# Tuning a helical minibinder against an M67 metallopeptidase

The target is an M67 family metallopeptidase from Novosphingobium, or possibly one domain of it. The site of interest is a helical stretch that offers nonpolar side chains and ends in positive charges, flanked by loops carrying acidic residues.

Target sequence: MALFPPMLHNMGTRITVSRSALEALLAEAAGAHPLECCGLLWAGAGLDVARIEPCANVAENPADSFEIDPAALIAAHKAERAGEGRLAGYYHSHPNGRSGPSGRDRVQATGDGRQWAIVAGGAVTWWSDDPSGFTPLSYQTPSS

Starting binder sequence: RFSADDEADIKFYLYLRKWFKKKLKKYKKRGSKKSKRKRKRFKKLFEEFEEFFPKDSGRFYFLL

This is the structural model for those sequences.
């Protein structure tokens, strides 16, 4: 258990998410149902998450798993190295309604500190991929 | 001393290299037209991925 202050990106750390990104996440999950959708989260405009980039789910069983198209992952990391974007993390949906990381999600996680957004049951939960596992995050949407 | 960005890049590289090796081996064993097309696409992507990895950062090579 980490003994960091709450405001230093520990348990309960709050992130800022644009309203449009939140709405897009919900729409992508609804449109993909009963399959898992997935994609990228991009920071910007003073926000931790400003927009999403939907990606192809290349998993063999997309109804119960996700694998982001590696071309999108490679392009995102190239853009970040070139200073052309800041990758906040990844998203995917759980059509079965489970609101947190699955066992498969925990196996895929690299502990790289990026954010994961999980869309389930008409809601989004936010997680930090810490070396010790997923840490839940709270979020706020700046007023329009 | 490595930054958080360097550690994330190394973790990304190791994850994706493992992912490609697993997928290329899997699709090599399958004979369907769809599997052969996926293997060809992912083999090209893997070659491009290995080429663009920043070789000028000597710190990465000591961690591989």
């Amino acid at each position: 258990m980490a003994l960091f202050p709450p405001m230093l990106h520990n348990m309960g750390t709050r992130i800022t998410v644009s309203r449009s990104a939140l709405e897009a996440l919900l729409a992508e999950a609804a449109g993909a149902h009963p399959l898992e959708c997935c994609g990228l989260l991009w920071a910007g405009a003073g926000l931790d998450v400003a927009r999403i980039e939907p990606c192809a789910n290349v998993a063999e069983n997309p109804a119960d798993s996700f694998e982001i198209d590696p071309a999108a992952l490679i392009a995102a990391h190239k853009a970040e190295r070139a200073g052309e974007g800041r990758l906040a993390g990844y998203y995917h949906s759980h059509p079965n309604g489970r609101s947190g990381p699955s066992g498969r999600d925990r196996v895929q996680a690299t502990g790289d500190g990026r954010q994961w957004a999980i869309v389930a049951g008409g809601a989004v939960t936010w997680w930090s991929d810490d070396p010790s596992g997923f840490t839940p995050l709270s979020y706020q949407t700046p007023s329009s | 001393r490595f930054s958080a960005d360097d550690e994330a890049d190394i973790k990304f590289y190791l994850y994706l290299r493992k992912w490609f090796k697993k997928k290329l081996k899997k699709y090599k064993k399958r004979g369907s037209k769809k599997s052969k097309r996926k293997r060809k696409r992912f083999k090209k992507l893997f070659e491009e991925f290995e080429e663009f990895f920043p070789k000028d950062s000597g710190r990465f090579y000591f961690l591989l």

The binder has 64 residues and meets the target with two helices. Every structure and binding outcome here is a computational prediction, and none comes from an assay. Each trial makes one or more swaps in the binder and is compared with the baseline, the best design up to that point.

## Around His77 and Arg81

Trial 1 combines F12W and K26R in the first helix. Phe12 rests against the target's Leu73 and His77, while Lys26 lies along the target's Glu60 and forms a salt bridge with it. With these swaps, the modelled complex appears far less stable than the baseline. The binder has no reliable placement, so its new contacts cannot be read. Arginine keeps the positive charge, which makes crowding by tryptophan a plausible cause, but neither swap is tested alone.

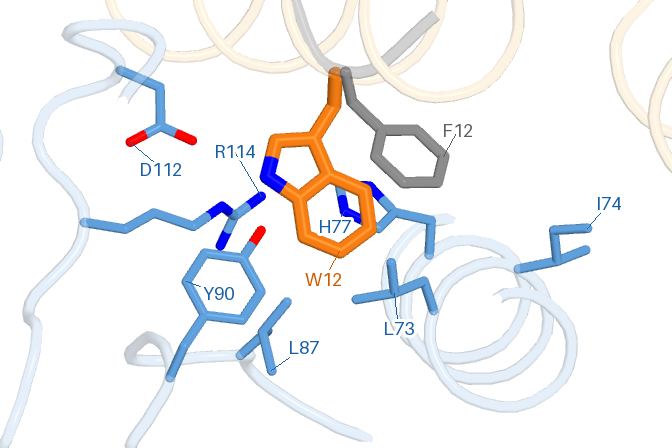
F12W, overlaid on the baseline's pose near the target's Leu73, Ile74 and His77, with the old side chain gray, the new one orange and target residues blue. The close-ups each come from a single predicted structure, whose polar contacts are dashed; the text counts only contacts that most of the models share.

Trial 2 makes D56N in the second helix, where Asp56 has no lasting contact with the target. This binder is predicted to outperform the baseline. The backbone of Asn56 hydrogen-bonds to the target's Arg81, and the binder's Phe53 now reaches the target's His77. Because the new bond comes from the backbone, the neutral side chain probably helps indirectly, by letting this end of the helix settle. D56N is carried forward.

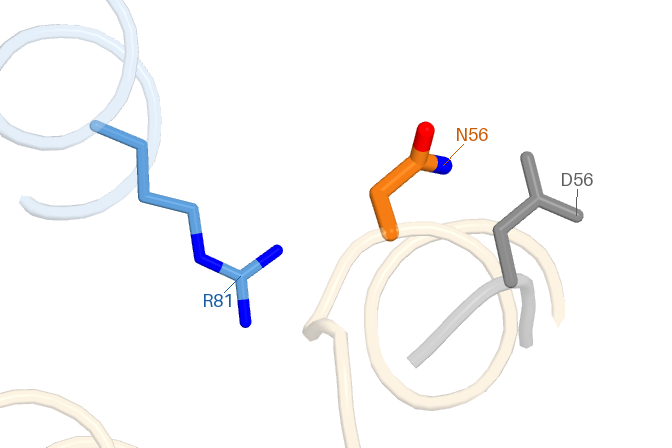
D56N beside the target's Arg81, with the earlier binder overlaid on the new pose.

## The ridge from Pro70 to Ile74

Trial 3 makes L45Q in the second helix, replacing a leucine that covers the target's Ala71. The predicted interaction is far weaker than the baseline's, and no dependable binding arrangement emerges. Alanine's methyl group offers a polar amide nothing to bond with, so glutamine is probably a poorer partner for it than leucine.

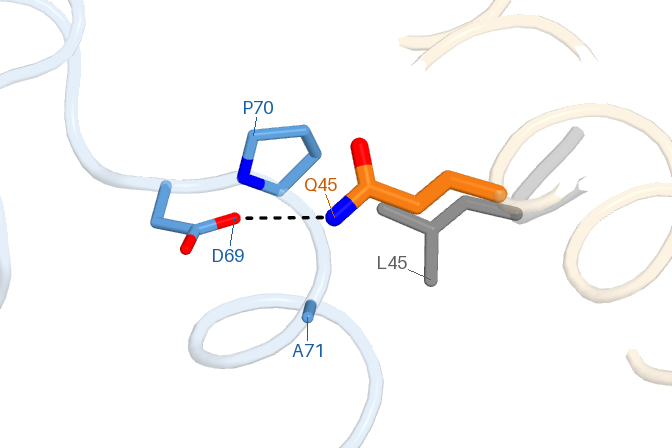
L45Q near the target's Asp69, Pro70 and Ala71.

Trial 4 makes F20L in the first helix, where Phe20 lies across the target's Pro70 and Ile74. The computed association deteriorates sharply, leaving the binder's position uncertain. Leucine is nonpolar too, but it is smaller and lacks a flat face. This baseline may depend on the ring's reach across both target residues.

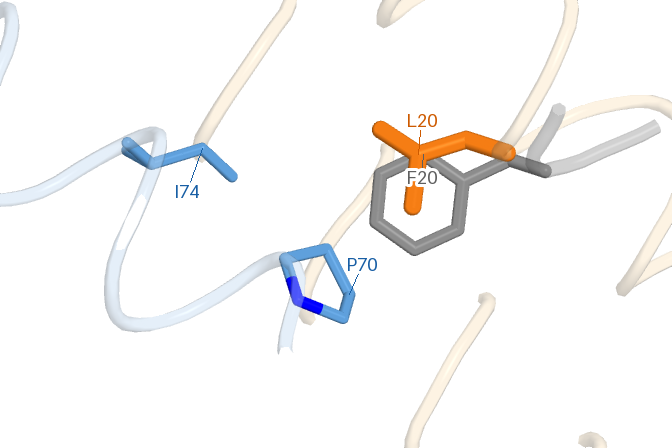
F20L beside the target's Pro70 and Ile74.

Trial 5 pairs L16T with F53W. Leu16 sits against the target's Ile74, and Phe53 against its His77 and Arg81. The pair is worth a look because it greatly impairs predicted binding. Thr16 loses touch with the target, although Trp53 keeps its partners and adds Lys78. The binder's Phe12 also reaches Ile74, and its Lys11 bonds to the backbone of the target's Thr110. Threonine is short, polar and a poor helix former, so it may cost more than these additions return, though the two swaps cannot be separated.

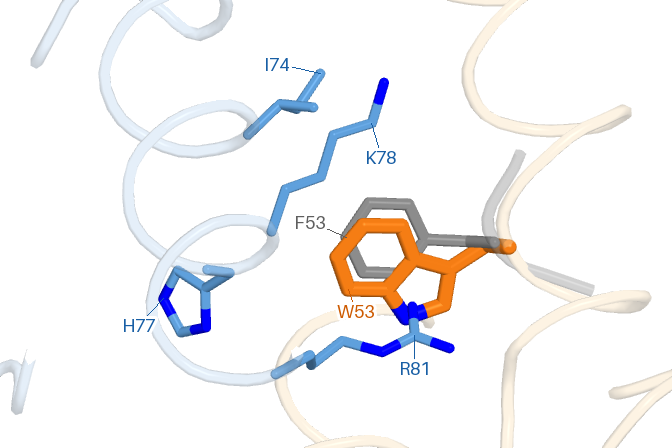
F53W among the target's Ile74, His77, Lys78 and Arg81.

## The Glu60 loop and the neighboring helix

Trial 6 makes R30T in the first helix, removing an arginine that forms a salt bridge with the target's Glu60. The modelled complex appears about as stable as the baseline, which stays in place. Thr30 makes no persistent contact. The bridge may be worth little because water competes for charges at the edge of an interface, and because the binder's Lys26 also pairs with Glu60.

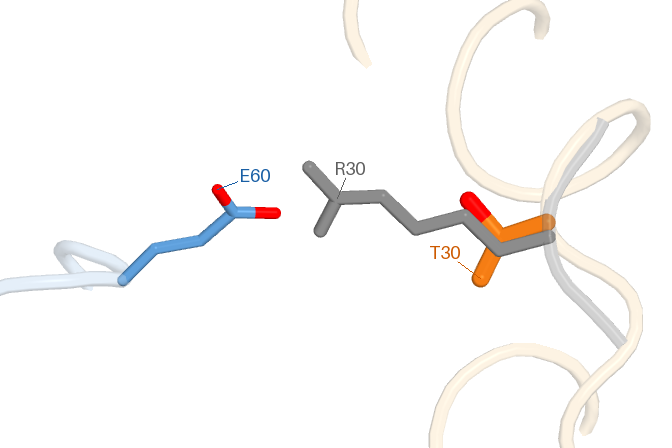
R30T near the target's Glu60.

Trial 7 brings together F20M, Y27L and L45D. Phe20 covers the target's Pro70 and Ile74, Tyr27 only grazes its Glu60, and Leu45 covers its Ala71. This binder is predicted to underperform the baseline by a wide margin, and it finds no trustworthy pose. Aspartate puts a charge against a nonpolar spot near the target's own Asp69, while methionine gives up the ring at position 20. Either could hurt, and a part for Y27L cannot be excluded.

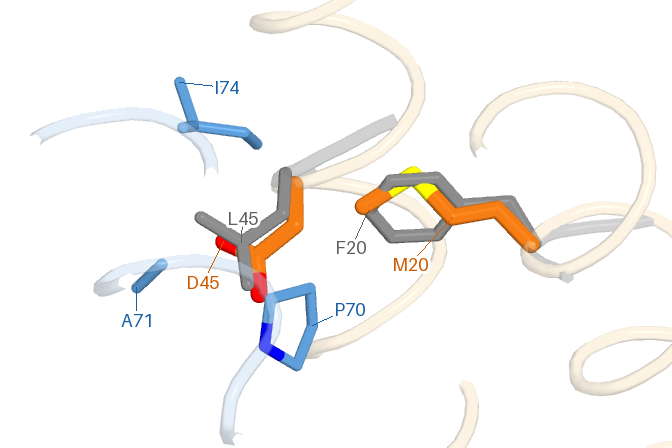
L45D and F20M, overlaid on the baseline's pose near the target's Pro70, Ala71 and Ile74.

Trial 8 makes F49L and F52W in the second helix. Phe49 touches the target's Ile74, and Phe52 leans on its Lys78 and Arg81. The predicted interaction is stronger than the baseline's. Leu49 stays on Ile74, while Trp52 spreads over His77 as well as Lys78 and Arg81. The binder's Phe53 lets go of the target, its Glu48 comes against Ile74 and Lys78, and its Lys26 gains packing on Glu60. Tryptophan's broad ring suits histidine and long basic side chains, and the smaller leucine may make room for it. Both swaps are carried forward and share the credit.

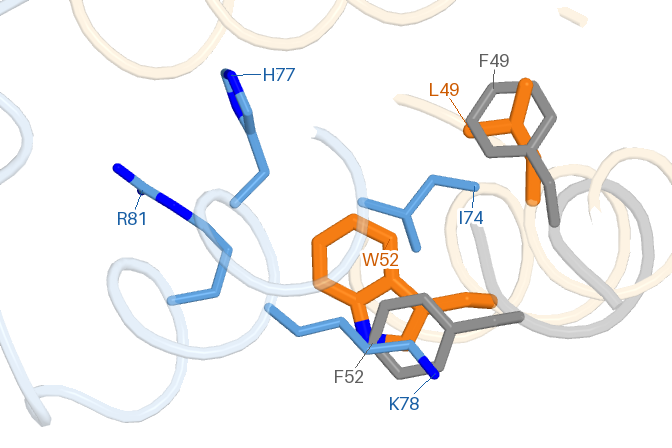
F52W and F49L against the target's Ile74, His77, Lys78 and Arg81.

Trial 9 combines D9E and W19V in the first helix. Asp9 touches the target's Arg81 and forms a salt bridge with it, while Trp19 spans its Val58, Glu67 and Pro70. The computed association deteriorates greatly. Glu9 preserves the bridge, but Val19 has no stable contact. The binder also loses Lys11's packing on the target's Asp112 and Tyr27's hydrogen bond to Glu60. Valine's inability to fill tryptophan's space is the likelier cause, though the swaps are only tested together.

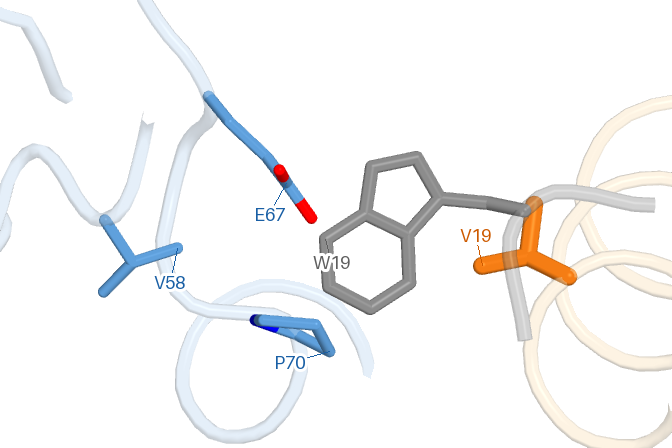
W19V near the target's Val58, Glu67 and Pro70.

## The Thr110 loop and the Arg81 edge

Trial 10 pairs Y15W with F53Y. Tyr15, in the first helix, rests on the target's Thr110, and Phe53 now has no consistent partner. The pair is instructive because it leaves predicted binding about where it was. Trp15 keeps Thr110, reaches the target's Leu73, and hydrogen-bonds to both the backbone and side chain of its Gln108. Tyr53 just brushes Arg81. The added contacts bring no clear return, and the baseline stands.

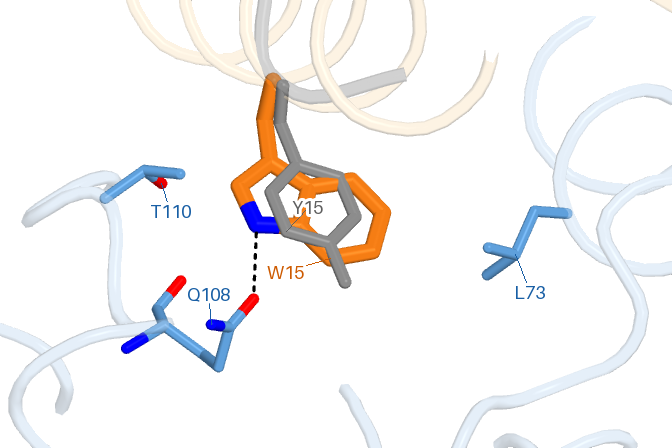
Y15W beside the target's Leu73, Gln108 and Thr110.

Trial 11 makes D5Q, F42Y and F60N. In the first helix, Asp5 only skims the target's Arg81. In the second, Phe42 lies on the target's Pro70, and Phe60 makes no regular contact. The modelled complex appears more stable than the baseline. Gln5 settles against Arg81, Tyr42 stays on Pro70, and Asn60 remains free of the target. The binder's Leu16 gains contact with Pro70, although its Asp9 comes close to the similarly charged Glu80 of the target. Glutamine's length and neutrality may suit this mixed-charge edge, but no single swap can claim the gain. All three are carried forward.

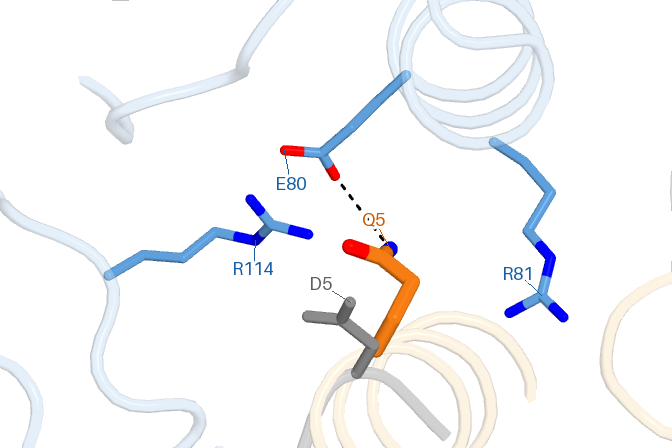
D5Q near the target's Glu80, Arg81 and Arg114.

Trial 12 makes S57E in the second helix, where Ser57 has only a glancing contact with the target's Arg81. This binder is predicted to roughly match the baseline and is not adopted. Glu57 lies against Arg81 and forms a salt bridge. That arginine already pairs with the binder's Asp9, so another acid may have little to add.

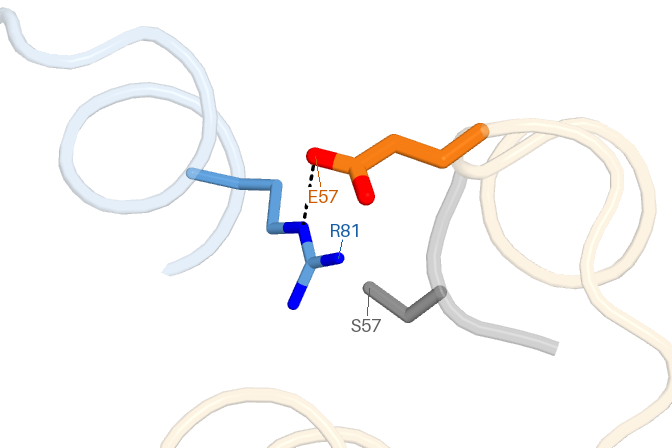
S57E beside the target's Arg81, with the earlier binder overlaid on the new pose.

Trial 13 makes R59E, reversing the charge of a second-helix residue with no sustained target contact. The predicted interaction is about as strong as the baseline's, which is retained. Glu59 also stays clear of the target, so the position is probably too remote for its charge to matter much.

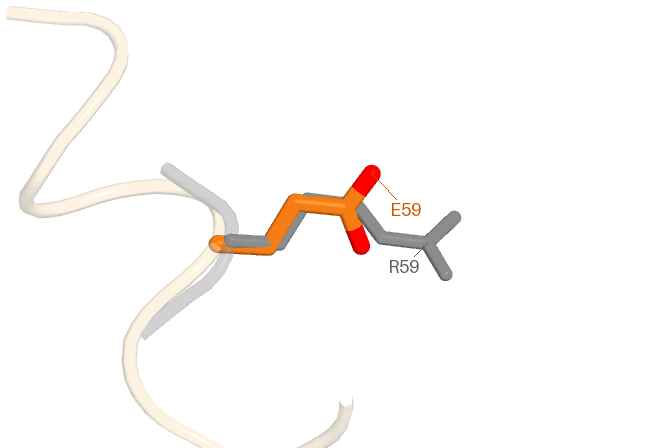
R59E, with no target residue close enough to be drawn.

## Asp69 and the stretch from Gln108 to Asp112

Trial 14 combines R41Y and L45Q in the second helix. Arg41 forms a salt bridge with the target's Asp69, and Leu45 covers its Ala71. The computed association deteriorates, and the baseline stays. Tyr41 hydrogen-bonds to Asp69, and Gln45 does sit on Ala71 this time. Together with trial 3, this suggests that glutamine can occupy the spot but serves it less well than leucine, though the lost salt bridge may contribute.

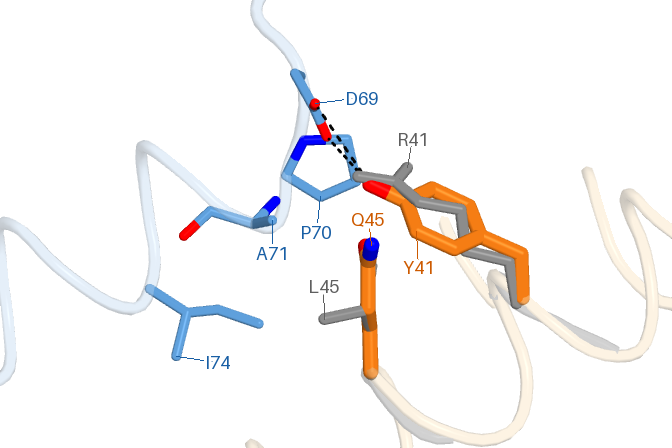
L45Q and R41Y near the target's Asp69, Pro70, Ala71 and Ile74.

Trial 15 makes K11I, F20L and R41Y. Lys11, in the first helix, lies against the target's Thr110 and Asp112 and hydrogen-bonds to its Gly111 backbone. Phe20 covers the target's Pro70 and Ile74, and Arg41 pairs with its Asp69. The set deserves attention because it hardly moves predicted binding, so the baseline remains.

Ile11 keeps the packing without the hydrogen bond, Leu20 touches only Pro70, and Tyr41 hydrogen-bonds to Asp69. The binder's Leu45 gains Pro70, its Asp9 is no longer close to Glu80, and its Arg30 loses the bridge to Glu60. F20L was very costly in trial 4, so its effect seems to depend on context: either the swaps adopted since then or its companions here may compensate.

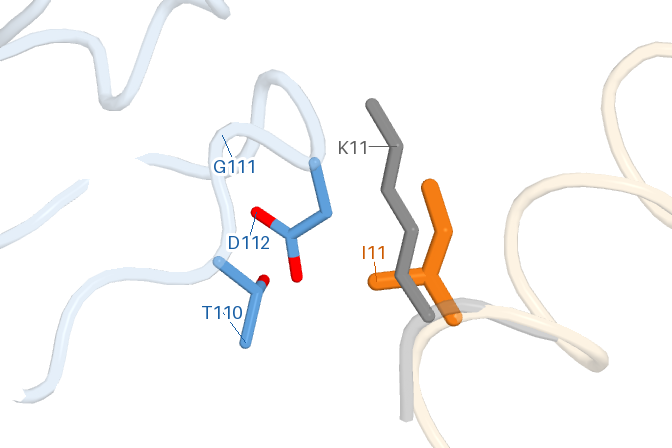
K11I beside the target's Thr110, Gly111 and Asp112.

Trial 16 makes R41K, changing the arginine that pairs with the target's Asp69. The modelled complex appears about as stable as the baseline, so the swap is set aside. Lys41 keeps the salt bridge, while the binder's Leu16 slips off the target's Pro70 and its Leu49 off Ile74. Asp69 seems to accept either positive side chain.

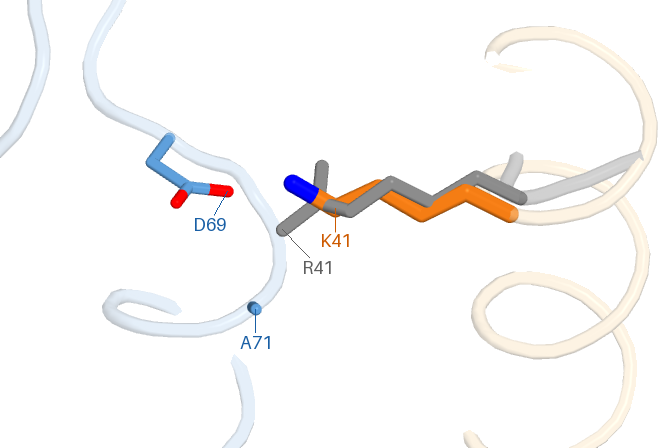
R41K near the target's Asp69 and Ala71.

Trial 17 makes Y15W alone. In this baseline, Tyr15 rests on the target's Thr110 and hydrogen-bonds to its Gln108. The variant is predicted to bind about as well as the baseline, which is kept. Trp15 adds Leu73 and the Gln108 backbone to those contacts, while the binder's Leu16 loses Pro70. As in trial 10, the larger ring seems to fit without offering a net advantage.

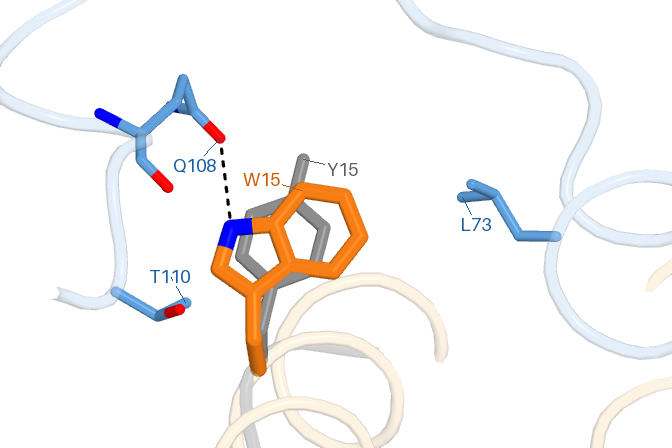
Y15W against the target's Leu73, Gln108 and Thr110.

Trial 18 makes Y15R, replacing the same tyrosine that meets the target's Gln108 and Thr110. The predicted interaction roughly matches the baseline's, and the swap is not kept. Arg15 lies along both residues and hydrogen-bonds to the Gln108 backbone, and the binder's Leu16 again leaves Pro70. A long side chain that can donate a hydrogen bond seems sufficient here, with or without a ring.

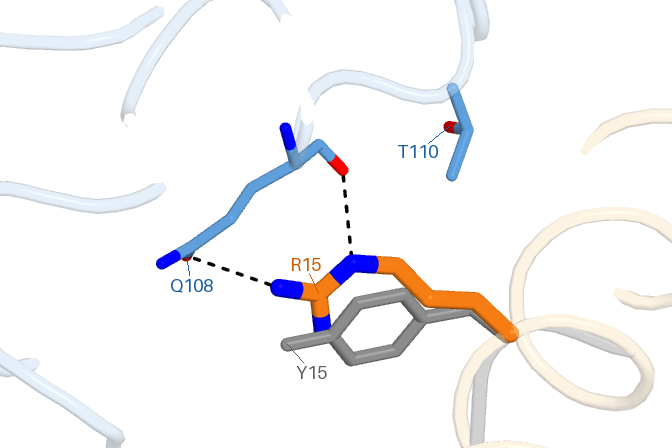
Y15R beside the target's Gln108 and Thr110.

## The assembled interface

The best design is the one from trial 11, carrying D5Q, F42Y, F49L, F52W, D56N and F60N. It is predicted to bind far better than the starting design, and its interface is modelled with confidence. The backbone hydrogen bond seen when Asn56 arrived is no longer among its contacts.

Final binder sequence: RFSAQDEADIKFYLYLRKWFKKKLKKYKKRGSKKSKRKRKRYKKLFEELEEWFPKNSGRNYFLL

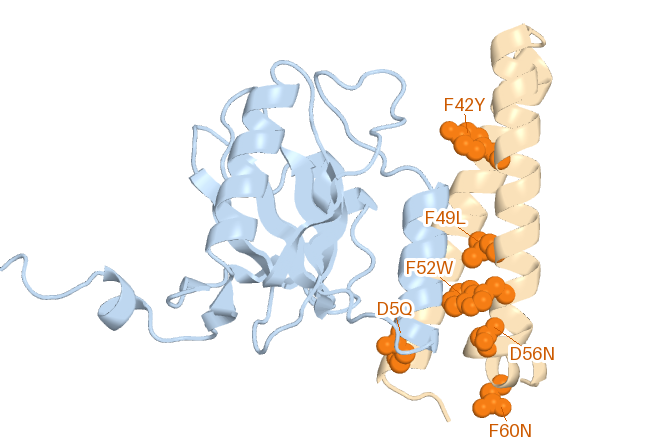
The whole final complex, with the target pale blue, the binder pale orange and the side chains that differ from the start as orange spheres.

## What this target wants

The predictions favor nonpolar cover over the target's Pro70, Ala71, Leu73 and Ile74. The binder supplies it with aromatic rings at Phe12, Trp19, Phe20 and Tyr42, and with Leu16, Leu45 and Leu49. They also favor Trp52, introduced together with Leu49, as a broad surface against the target's His77, Lys78 and Arg81. Near Arg81, neutral amides at binder positions 5 and 56 fare well, although only Asn56 is tested alone.

The rim is more forgiving. The binder's Asp6 and Asp9 pair with the target's Arg81, Glu48 with Lys78, Lys23 with Glu67, Lys26 and Arg30 with Glu60, and Arg41 with Asp69. Yet removing the bridge at position 30 or adding one at 57 barely changes predicted binding. Position 41 accepts arginine or lysine, and position 15 accepts tyrosine, tryptophan or arginine.

The predictions argue most consistently against polar or charged side chains at binder position 45. They also caution against small residues at 16 and 19 and tryptophan at 12, though each is seen only alongside another swap. Phenylalanine is the safer choice at 20, where leucine is tolerated in one setting and very costly in another. Overall, the predictions favor keeping the nonpolar center well filled over collecting extra contacts at the edge.